Student: What is the target, and where does the binder sit on it?

Tutor: It is an HxlR-type helix-turn-helix domain protein from Oscillospiraceae. The site spans a helical surface, neighboring strands and a proline-containing loop. Every structure and binding outcome here is a computed prediction, with nothing measured in a lab.

Student: The target sequence is: MKKEKSKEKEKKGKKRGRSLSVVGEEEQDALLSHALQLVGGKWKLRILLVLGSAESLRYGEIRSRVAGITDMMLSQSLKNLCASGLIQRQQFQQIPPRVEYRLTEQASGALEAAVKLCSWAKHL

The starting minibinder, 65 residues long, is: NEEEIKEALFEFMRNADANPEKAYELLLEAVEELEEKGYSRETIIRLYAEIAFIDEKEIEKSLNQ

Folding the sequences together gives this model.
Amino acid sequence: MKKEKSKEKEKKGKKRGRSLSVVGEEEQDALLSHALQLVGGKWKLRILLVLGSAESLRYGEIRSRVAGITDMMLSQSLKNLCASGLIQRQQFQQIPPRVEYRLTEQASGALEAAVKLCSWAKHL
Amino acid sequence: NEEEIKEALFEFMRNADANPEKAYELLLEAVEELEEKGYSRETIIRLYAEIAFIDEKEIEKSLNQ
């Protein structure tokens, strides 16, 4: 559990939530719109959550763990997530080549947001 | 058409990930089936490269062993 945690009490969370609720309506809309451009849609946050549970995964492993996703949607979502810098693709020399995907540092905030969405949905 | 090729290649990718030791054999089978349907090897390689983000030259190398 230990990283340089500078804050693990709900105190920090309340402070941040309070700040966000005071942010102007126009700025809040712009920030949310930007976030949705990167992780919006039915599949991207679910893919990030699956990748967050492992060091790296192959295409088929992701496919099997995101219920209901089609191959076309997974292929396109991986392409978009790579392009946005939230995941990275690594190719290994093999015949045929092996490809794996993993989260980047930029994904940590999105992953936290996805976990919070799950917490909220638990009480619906 | 290209959709048919992509569907077959996605199926190969899933099967290869489930059976890595058979990945090369599965690739050859998928390509052979598509070629029997009249698709060119060049088109198959281009679409595989597109959906898997693999360099076409590496795919060509795999198939020319």

How do they meet?

Tutor: The binder's first helix lies against target Tyr59, Gly60, Asp71, Met72 and Ser75. The end of its third helix and the following loop reach target Lys79, Arg89, Gln91, Pro97 and Val99. Its second and fourth helices meet target Ile95 and Pro96. Each step is compared with the baseline, the best design so far.

Student: What does F53M, in the loop after helix 3, do to binding?

Tutor: It greatly enhances predicted binding and enters the baseline. Like the phenylalanine, Met53 touches target Lys79 and Arg89 and makes a backbone hydrogen bond to Arg89, but it also reaches target Tyr101. A flexible nonpolar chain probably fits here better than a rigid ring.

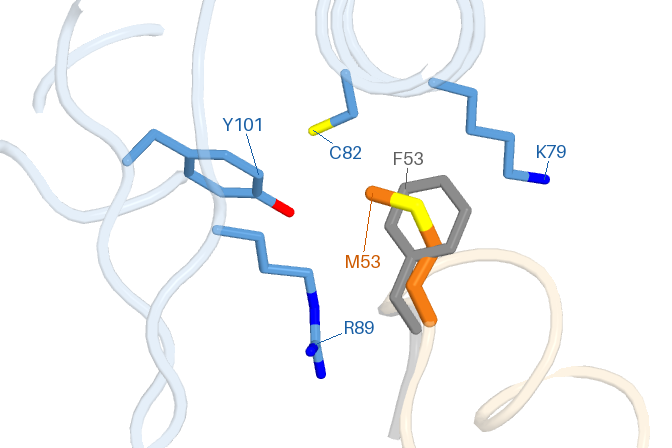
F53M is shown with the old side chain gray, the new one orange, and target Lys79, Cys82, Arg89 and Tyr101 blue. In every panel, a dashed line is a polar contact in that particular model; a bond that most other predictions lack is treated as absent in the text.

Student: Does I54Q, next along that loop, improve complementarity?

Tutor: No, modelled binding worsens sharply, so Ile54 stays. Isoleucine rests against target Pro97 and Val99, whereas glutamine only grazes them and nearby Arg89 and Gln91. An amide seems a poor match for this nonpolar patch, and a new backbone hydrogen bond from binder Asp17 to target Arg58 does not compensate.

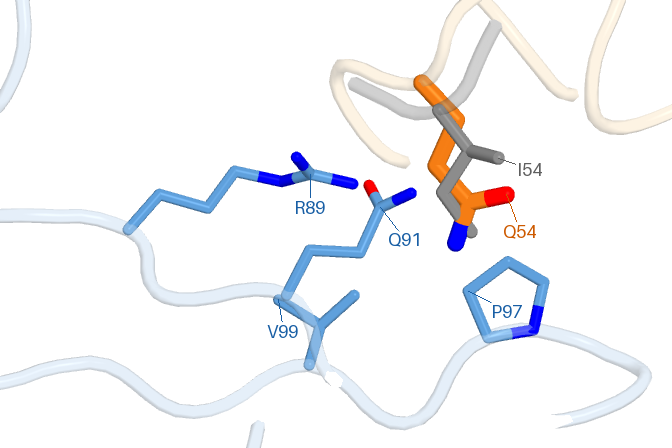
I54Q is shown beside target Arg89, Gln91, Pro97 and Val99.

Student: True or false: D17H, in helix 1, strengthens binding.

Tutor: False; predicted binding gets much weaker, and the baseline stands. Asp17 contacts target Arg58 and Gly60 and hydrogen-bonds to the Gly60 backbone. Histidine lies against target Gly60 and Glu61 without that bond. Losing it, along with a negative charge near the arginine, may be the cost in this design.

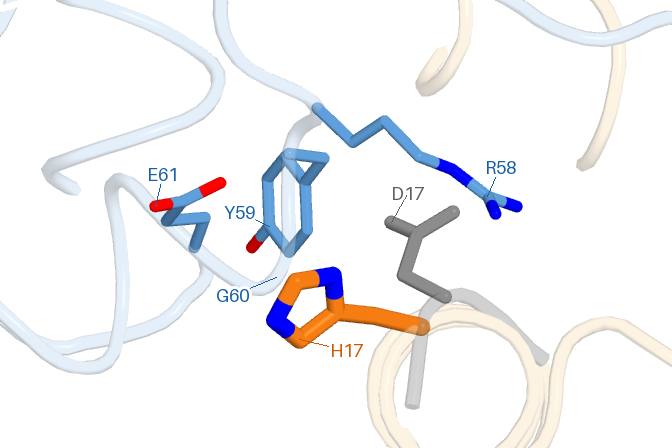
D17H is shown beside target Arg58, Tyr59, Gly60 and Glu61.

Student: Explain what F10Y+A23L+I54E does to binding.

Tutor: It severely impairs predicted binding and is dropped. In the baseline, Phe10 in helix 1 contacts target Tyr59, Asp71, Met72 and Ser75, Ala23 in helix 2 meets target Pro96, and Ile54 covers its nonpolar patch. The variant cannot be placed reliably, and no single edit can be blamed.

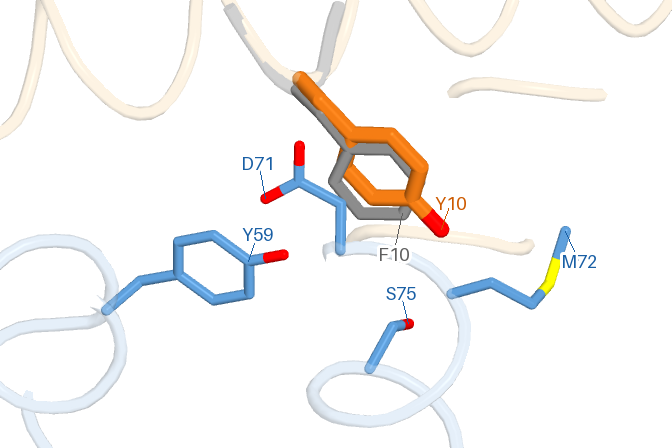
F10Y is shown beside target Tyr59, Asp71, Met72 and Ser75.

Student: Does D17H+A52S+S62T, spanning helices 1, 3 and 4, improve the fit?

Tutor: Yes, computed binding improves, and all three edits join the baseline. Ser52 keeps the backbone hydrogen bond to target Arg89, and Thr62 keeps the contact with target Pro96. His17 loses the bond to target Gly60 and only brushes Arg58. Binder Arg14 gains contact with target Tyr59 and Asp71, while binder Leu27 eases off Pro96. Since D17H alone hurts, its partners presumably offset it, but this step cannot separate them.

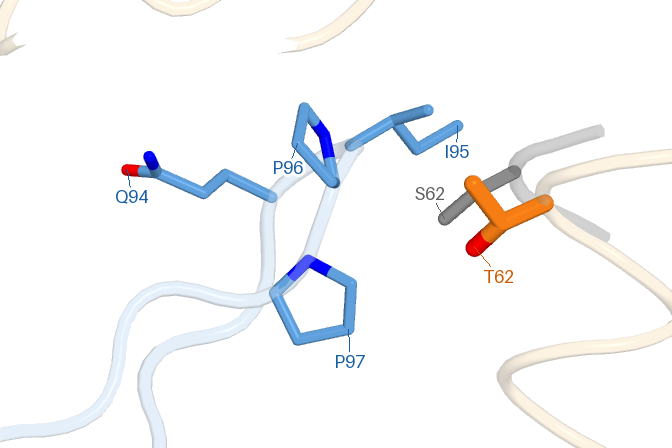
S62T is shown beside target Gln94, Ile95, Pro96 and Pro97.

Student: True or false: I54T strengthens binding.

Tutor: False; binding is expected to be far weaker, so Ile54 remains. In this baseline it touches target Gln91, Pro97 and Val99, while the threonine variant has no dependable placement. Threonine keeps the branching but is shorter and more polar, so it probably covers the patch less well.

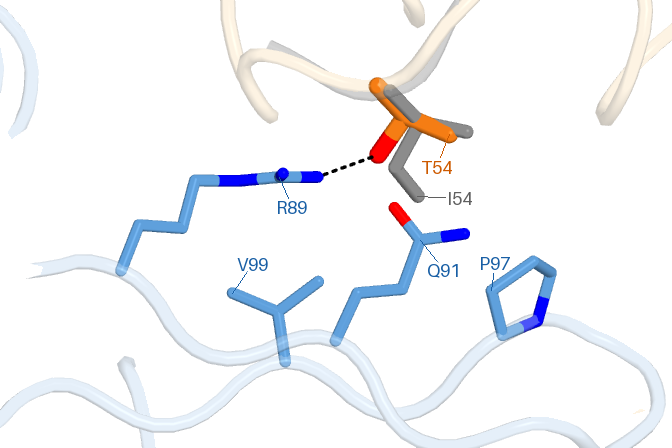
I54T is shown beside target Arg89, Gln91, Pro97 and Val99.

Student: What does M53D do to binding?

Tutor: It greatly impairs modelled binding, and Met53 stays. Methionine lies against target Lys79, Arg89 and Tyr101, but with aspartate the binder's position becomes uncertain. Two basic neighbors might seem to invite an acid, yet their hydrocarbon stems may be what this position needs to cover.

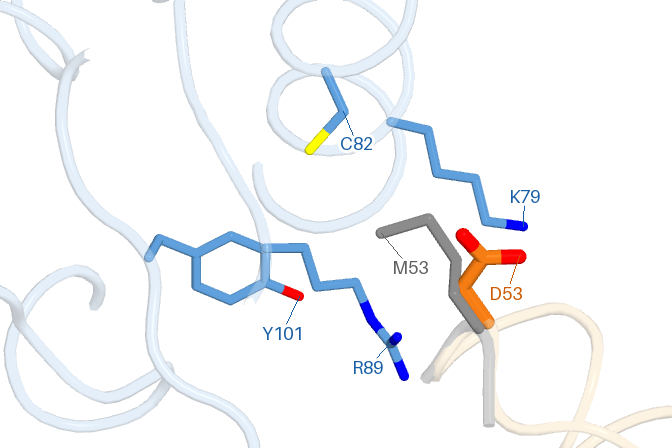
M53D is shown beside target Lys79, Cys82, Arg89 and Tyr101.

Student: Does F10N improve complementarity at the interface?

Tutor: No, predicted binding is much worse, and Phe10 is retained. Its ring spans target Tyr59, Asp71, Met72 and Ser75, and no trustworthy arrangement emerges with asparagine. A small polar side chain probably cannot replace that broad nonpolar surface.

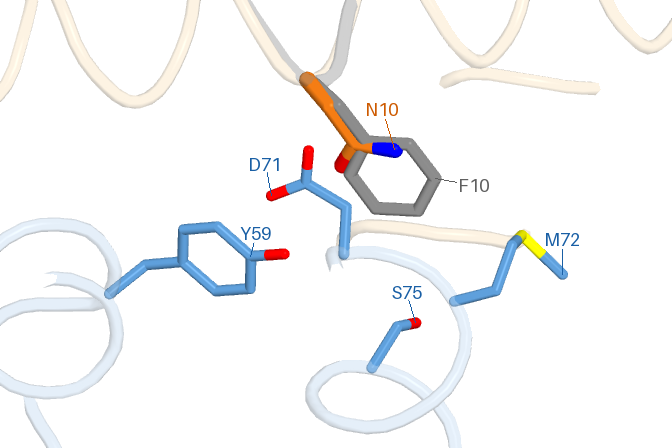
F10N, laid onto the earlier design's pose, is shown beside target Tyr59, Asp71, Met72 and Ser75.

Student: True or false: I51F, in helix 3, strengthens binding.

Tutor: False; computed binding weakens greatly, so the edit is dropped. Ile51 makes a backbone hydrogen bond to target Ser75, whereas Phe51 only skims Met72 and Ser75. The larger ring may push the backbone out of position. Binder His17 gains contact with target Gly60 and Glu61, but that does not make up for it.

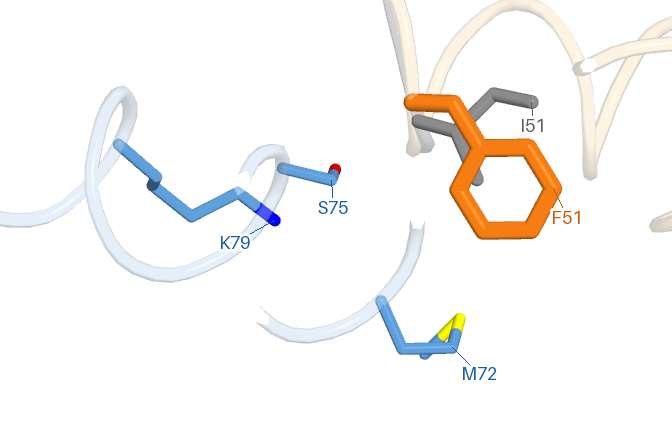
I51F is shown beside target Met72, Ser75 and Lys79.

Student: Explain what A23W does to binding.

Tutor: It sharply impairs predicted binding, and Ala23 stays. Alanine's methyl sits against target Pro96, while the tryptophan variant has no reliable placement. There is probably too little room for a large ring where helix 2 meets the target loop.

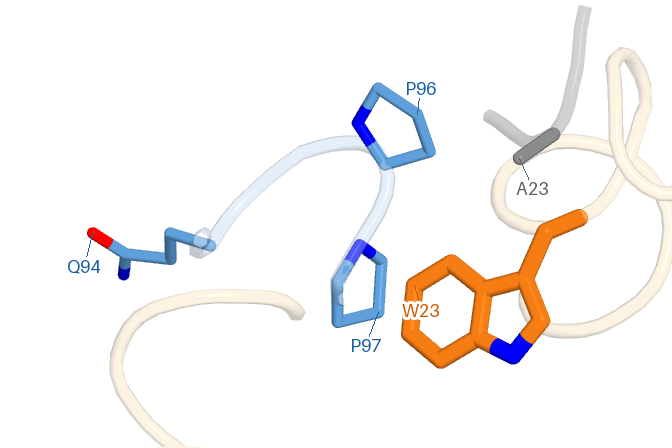
A23W is shown beside target Gln94, Pro96 and Pro97.

Student: Does S52E improve the fit?

Tutor: No, modelled binding is far worse, so Ser52 remains. Both residues make the backbone hydrogen bond to target Arg89. Elsewhere, binder Arg14 loses contact with target Tyr59, Arg63 and Asp71, binder Lys6 gains target Met72, and binder His17 gains target Gly60 and Glu61. The longer, charged side chain may shift how the binder sits.

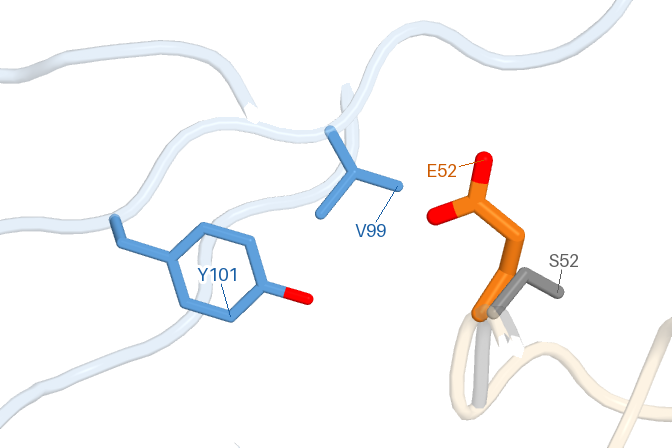
S52E is shown beside target Val99 and Tyr101.

Student: True or false: F10T+E50Y+I54W strengthens binding.

Tutor: False; predicted binding gets much weaker, and none is kept. Glu50, in helix 3, makes a backbone hydrogen bond to target Lys79 in the baseline, while Phe10 and Ile54 cover their separate patches. The variant's contacts are uncertain. Shrinking one anchor or crowding the other could hurt, but the edits cannot be judged individually.

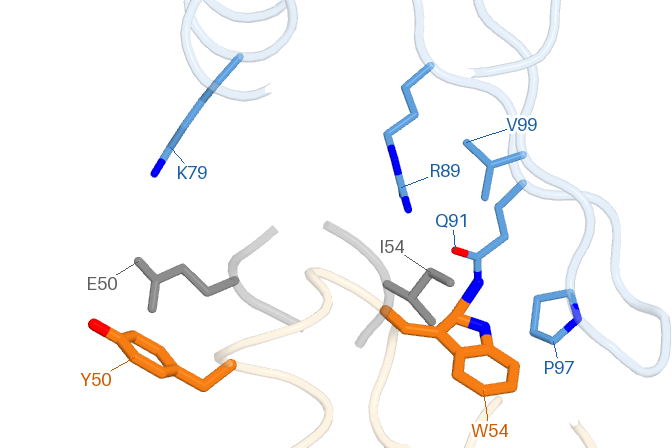
I54W and E50Y are shown beside target Lys79, Arg89, Gln91, Pro97 and Val99.

Student: What does I54N do to binding?

Tutor: It severely impairs computed binding and is discarded. Isoleucine's contacts with target Gln91, Pro97 and Val99 give way to an uncertain arrangement. Asparagine is roughly similar in size but polar, which, alongside glutamine and threonine, suggests a need for hydrocarbon here.

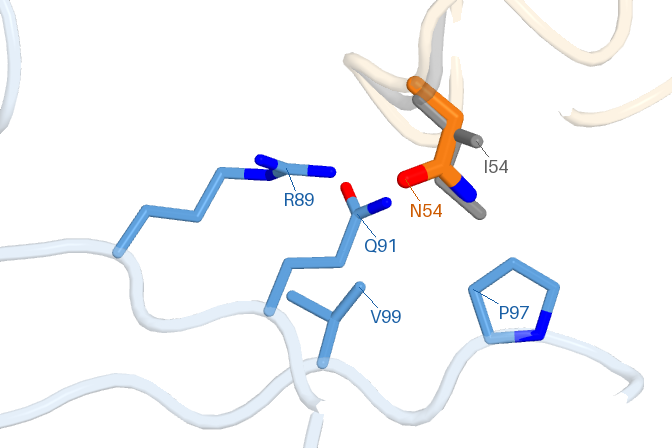
I54N, laid onto the earlier design's pose, is shown beside target Arg89, Gln91, Pro97 and Val99.

Student: Does K61E, in the binder's helix 4, improve complementarity?

Tutor: Yes, predicted binding improves, and the edit joins the baseline. Neither lysine nor glutamate here touches the target consistently. Binder His17 now settles against target Arg58, Gly60 and Glu61, while binder Arg14 loses target Tyr59. The charge reversal may suit a target rich in basic residues, but direct contacts do not explain the gain.

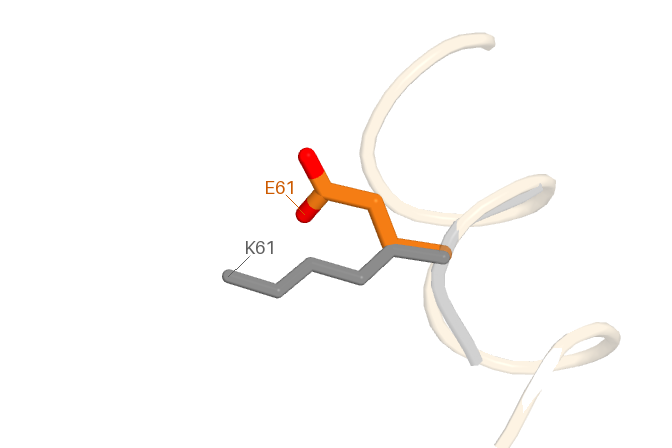
K61E is shown with no target residue close enough to be drawn.

Student: True or false: S52A, restoring the starting residue, strengthens binding.

Tutor: False; binding is expected to be much weaker, so Ser52 stays. The backbone hydrogen bond to target Arg89 survives, but binder His17 loses target Arg58, Gly60 and Glu61. This isolates a benefit of serine in the current baseline. Its small hydroxyl may help set the binder's orientation, though the local contacts do not show how.

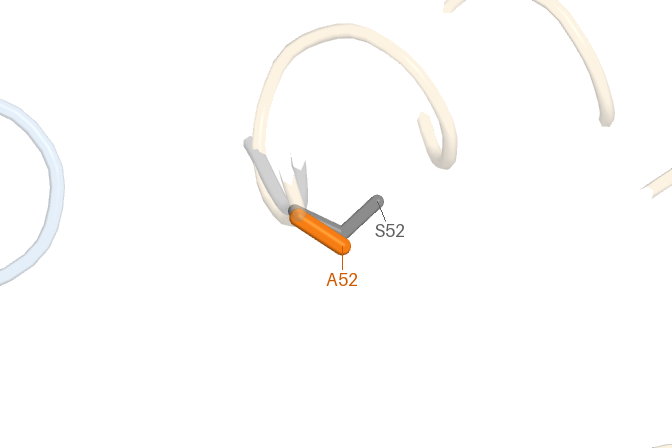
S52A is shown with no target residue close enough to be drawn.

Student: Explain what M13S, in helix 1, does to binding.

Tutor: It greatly impairs modelled binding, and Met13 is kept. Methionine lies against target Tyr59, whereas the serine variant cannot be positioned with confidence. Serine is probably too short and polar to help binder Phe10 cover that ring.

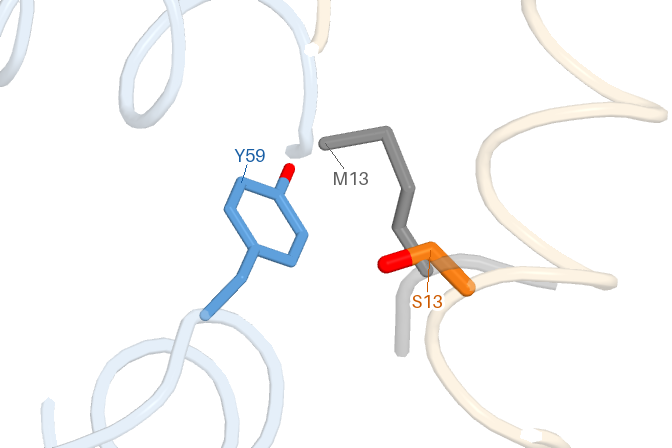
M13S, laid onto the earlier design's pose, is shown beside target Tyr59.

Student: Does L27V, in helix 2, improve the fit?

Tutor: No, predicted binding worsens sharply, and Leu27 remains. Both side chains only graze target Pro96, so the contacts leave this unexplained. Valine is shorter and less suited to helices, and might disturb the binder's own structure.

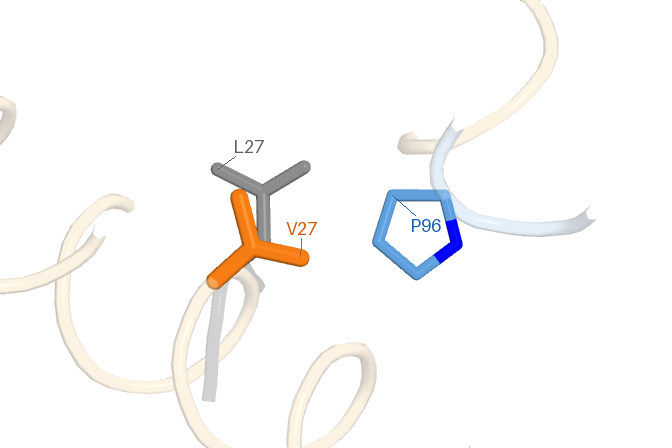
L27V is shown beside target Pro96.

Student: True or false: Y24S, in the same helix, strengthens binding.

Tutor: False; computed binding gets far weaker, so Tyr24 stays. Tyrosine rests against target Ile95, while serine makes only glancing contact with Ile95 and Pro96. The ring probably supplies the reach and surface to cover this nonpolar loop.

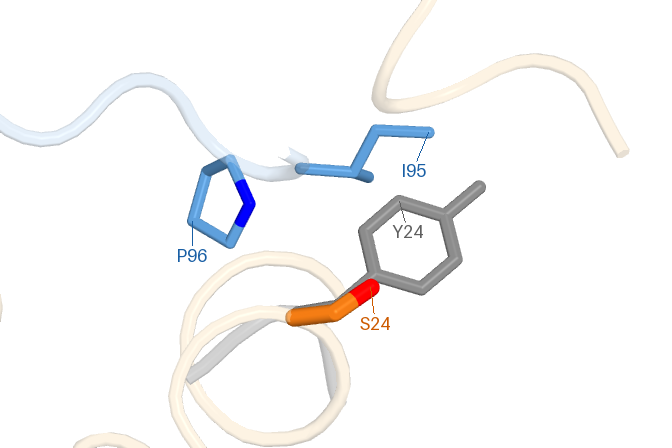
Y24S is shown beside target Ile95 and Pro96.

Student: Which design is best overall?

Tutor: The one carrying D17H+A52S+F53M+K61E+S62T. It is predicted to bind far better than the start, with a confidently modelled interface. Its sequence is: NEEEIKEALFEFMRNAHANPEKAYELLLEAVEELEEKGYSRETIIRLYAEISMIDEKEIEETLNQ

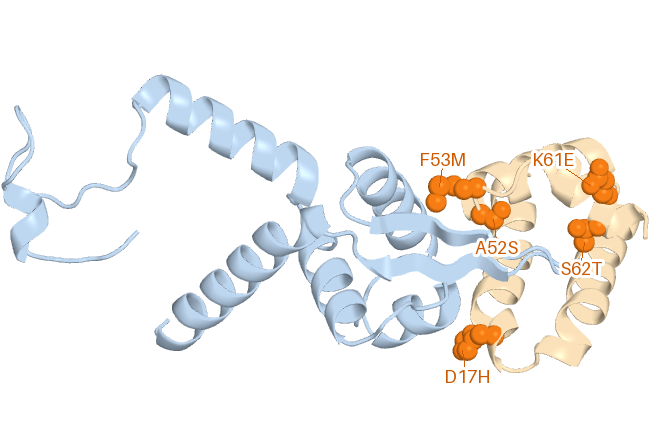
The whole final complex is shown with the target pale blue, the binder pale orange, and side chains that differ from the start as orange spheres.

Student: So what does this target want from a binder?

Tutor: The predictions favor nonpolar cover in three areas. On the target's helices, the binder's aromatic Phe10 and long Met13 share Tyr59, with a salt bridge from binder Arg14 to target Asp71 nearby. Toward the strands, flexible Met53 meets target Lys79, Arg89 and Tyr101, and branched Ile54 meets target Gln91, Pro97 and Val99. At the target loop, the binder's small Ala23 and aromatic Tyr24 cover Pro96 and Ile95, joined by binder Thr62 and Gln65.

The favored design also has backbone hydrogen bonds from binder residues 50 to 53 to target Ser75, Lys79 and Arg89, and a hydrogen bond from binder Glu58 to target Gln91. On the binder, the predictions prefer serine at 52, leucine at 27 and glutamate at 61, probably for indirect reasons, while His17 is accepted only in company with other edits. They disfavor polar replacements at 10, 13, 53 and 54, serine at 24, and bulky rings at 23 and 51.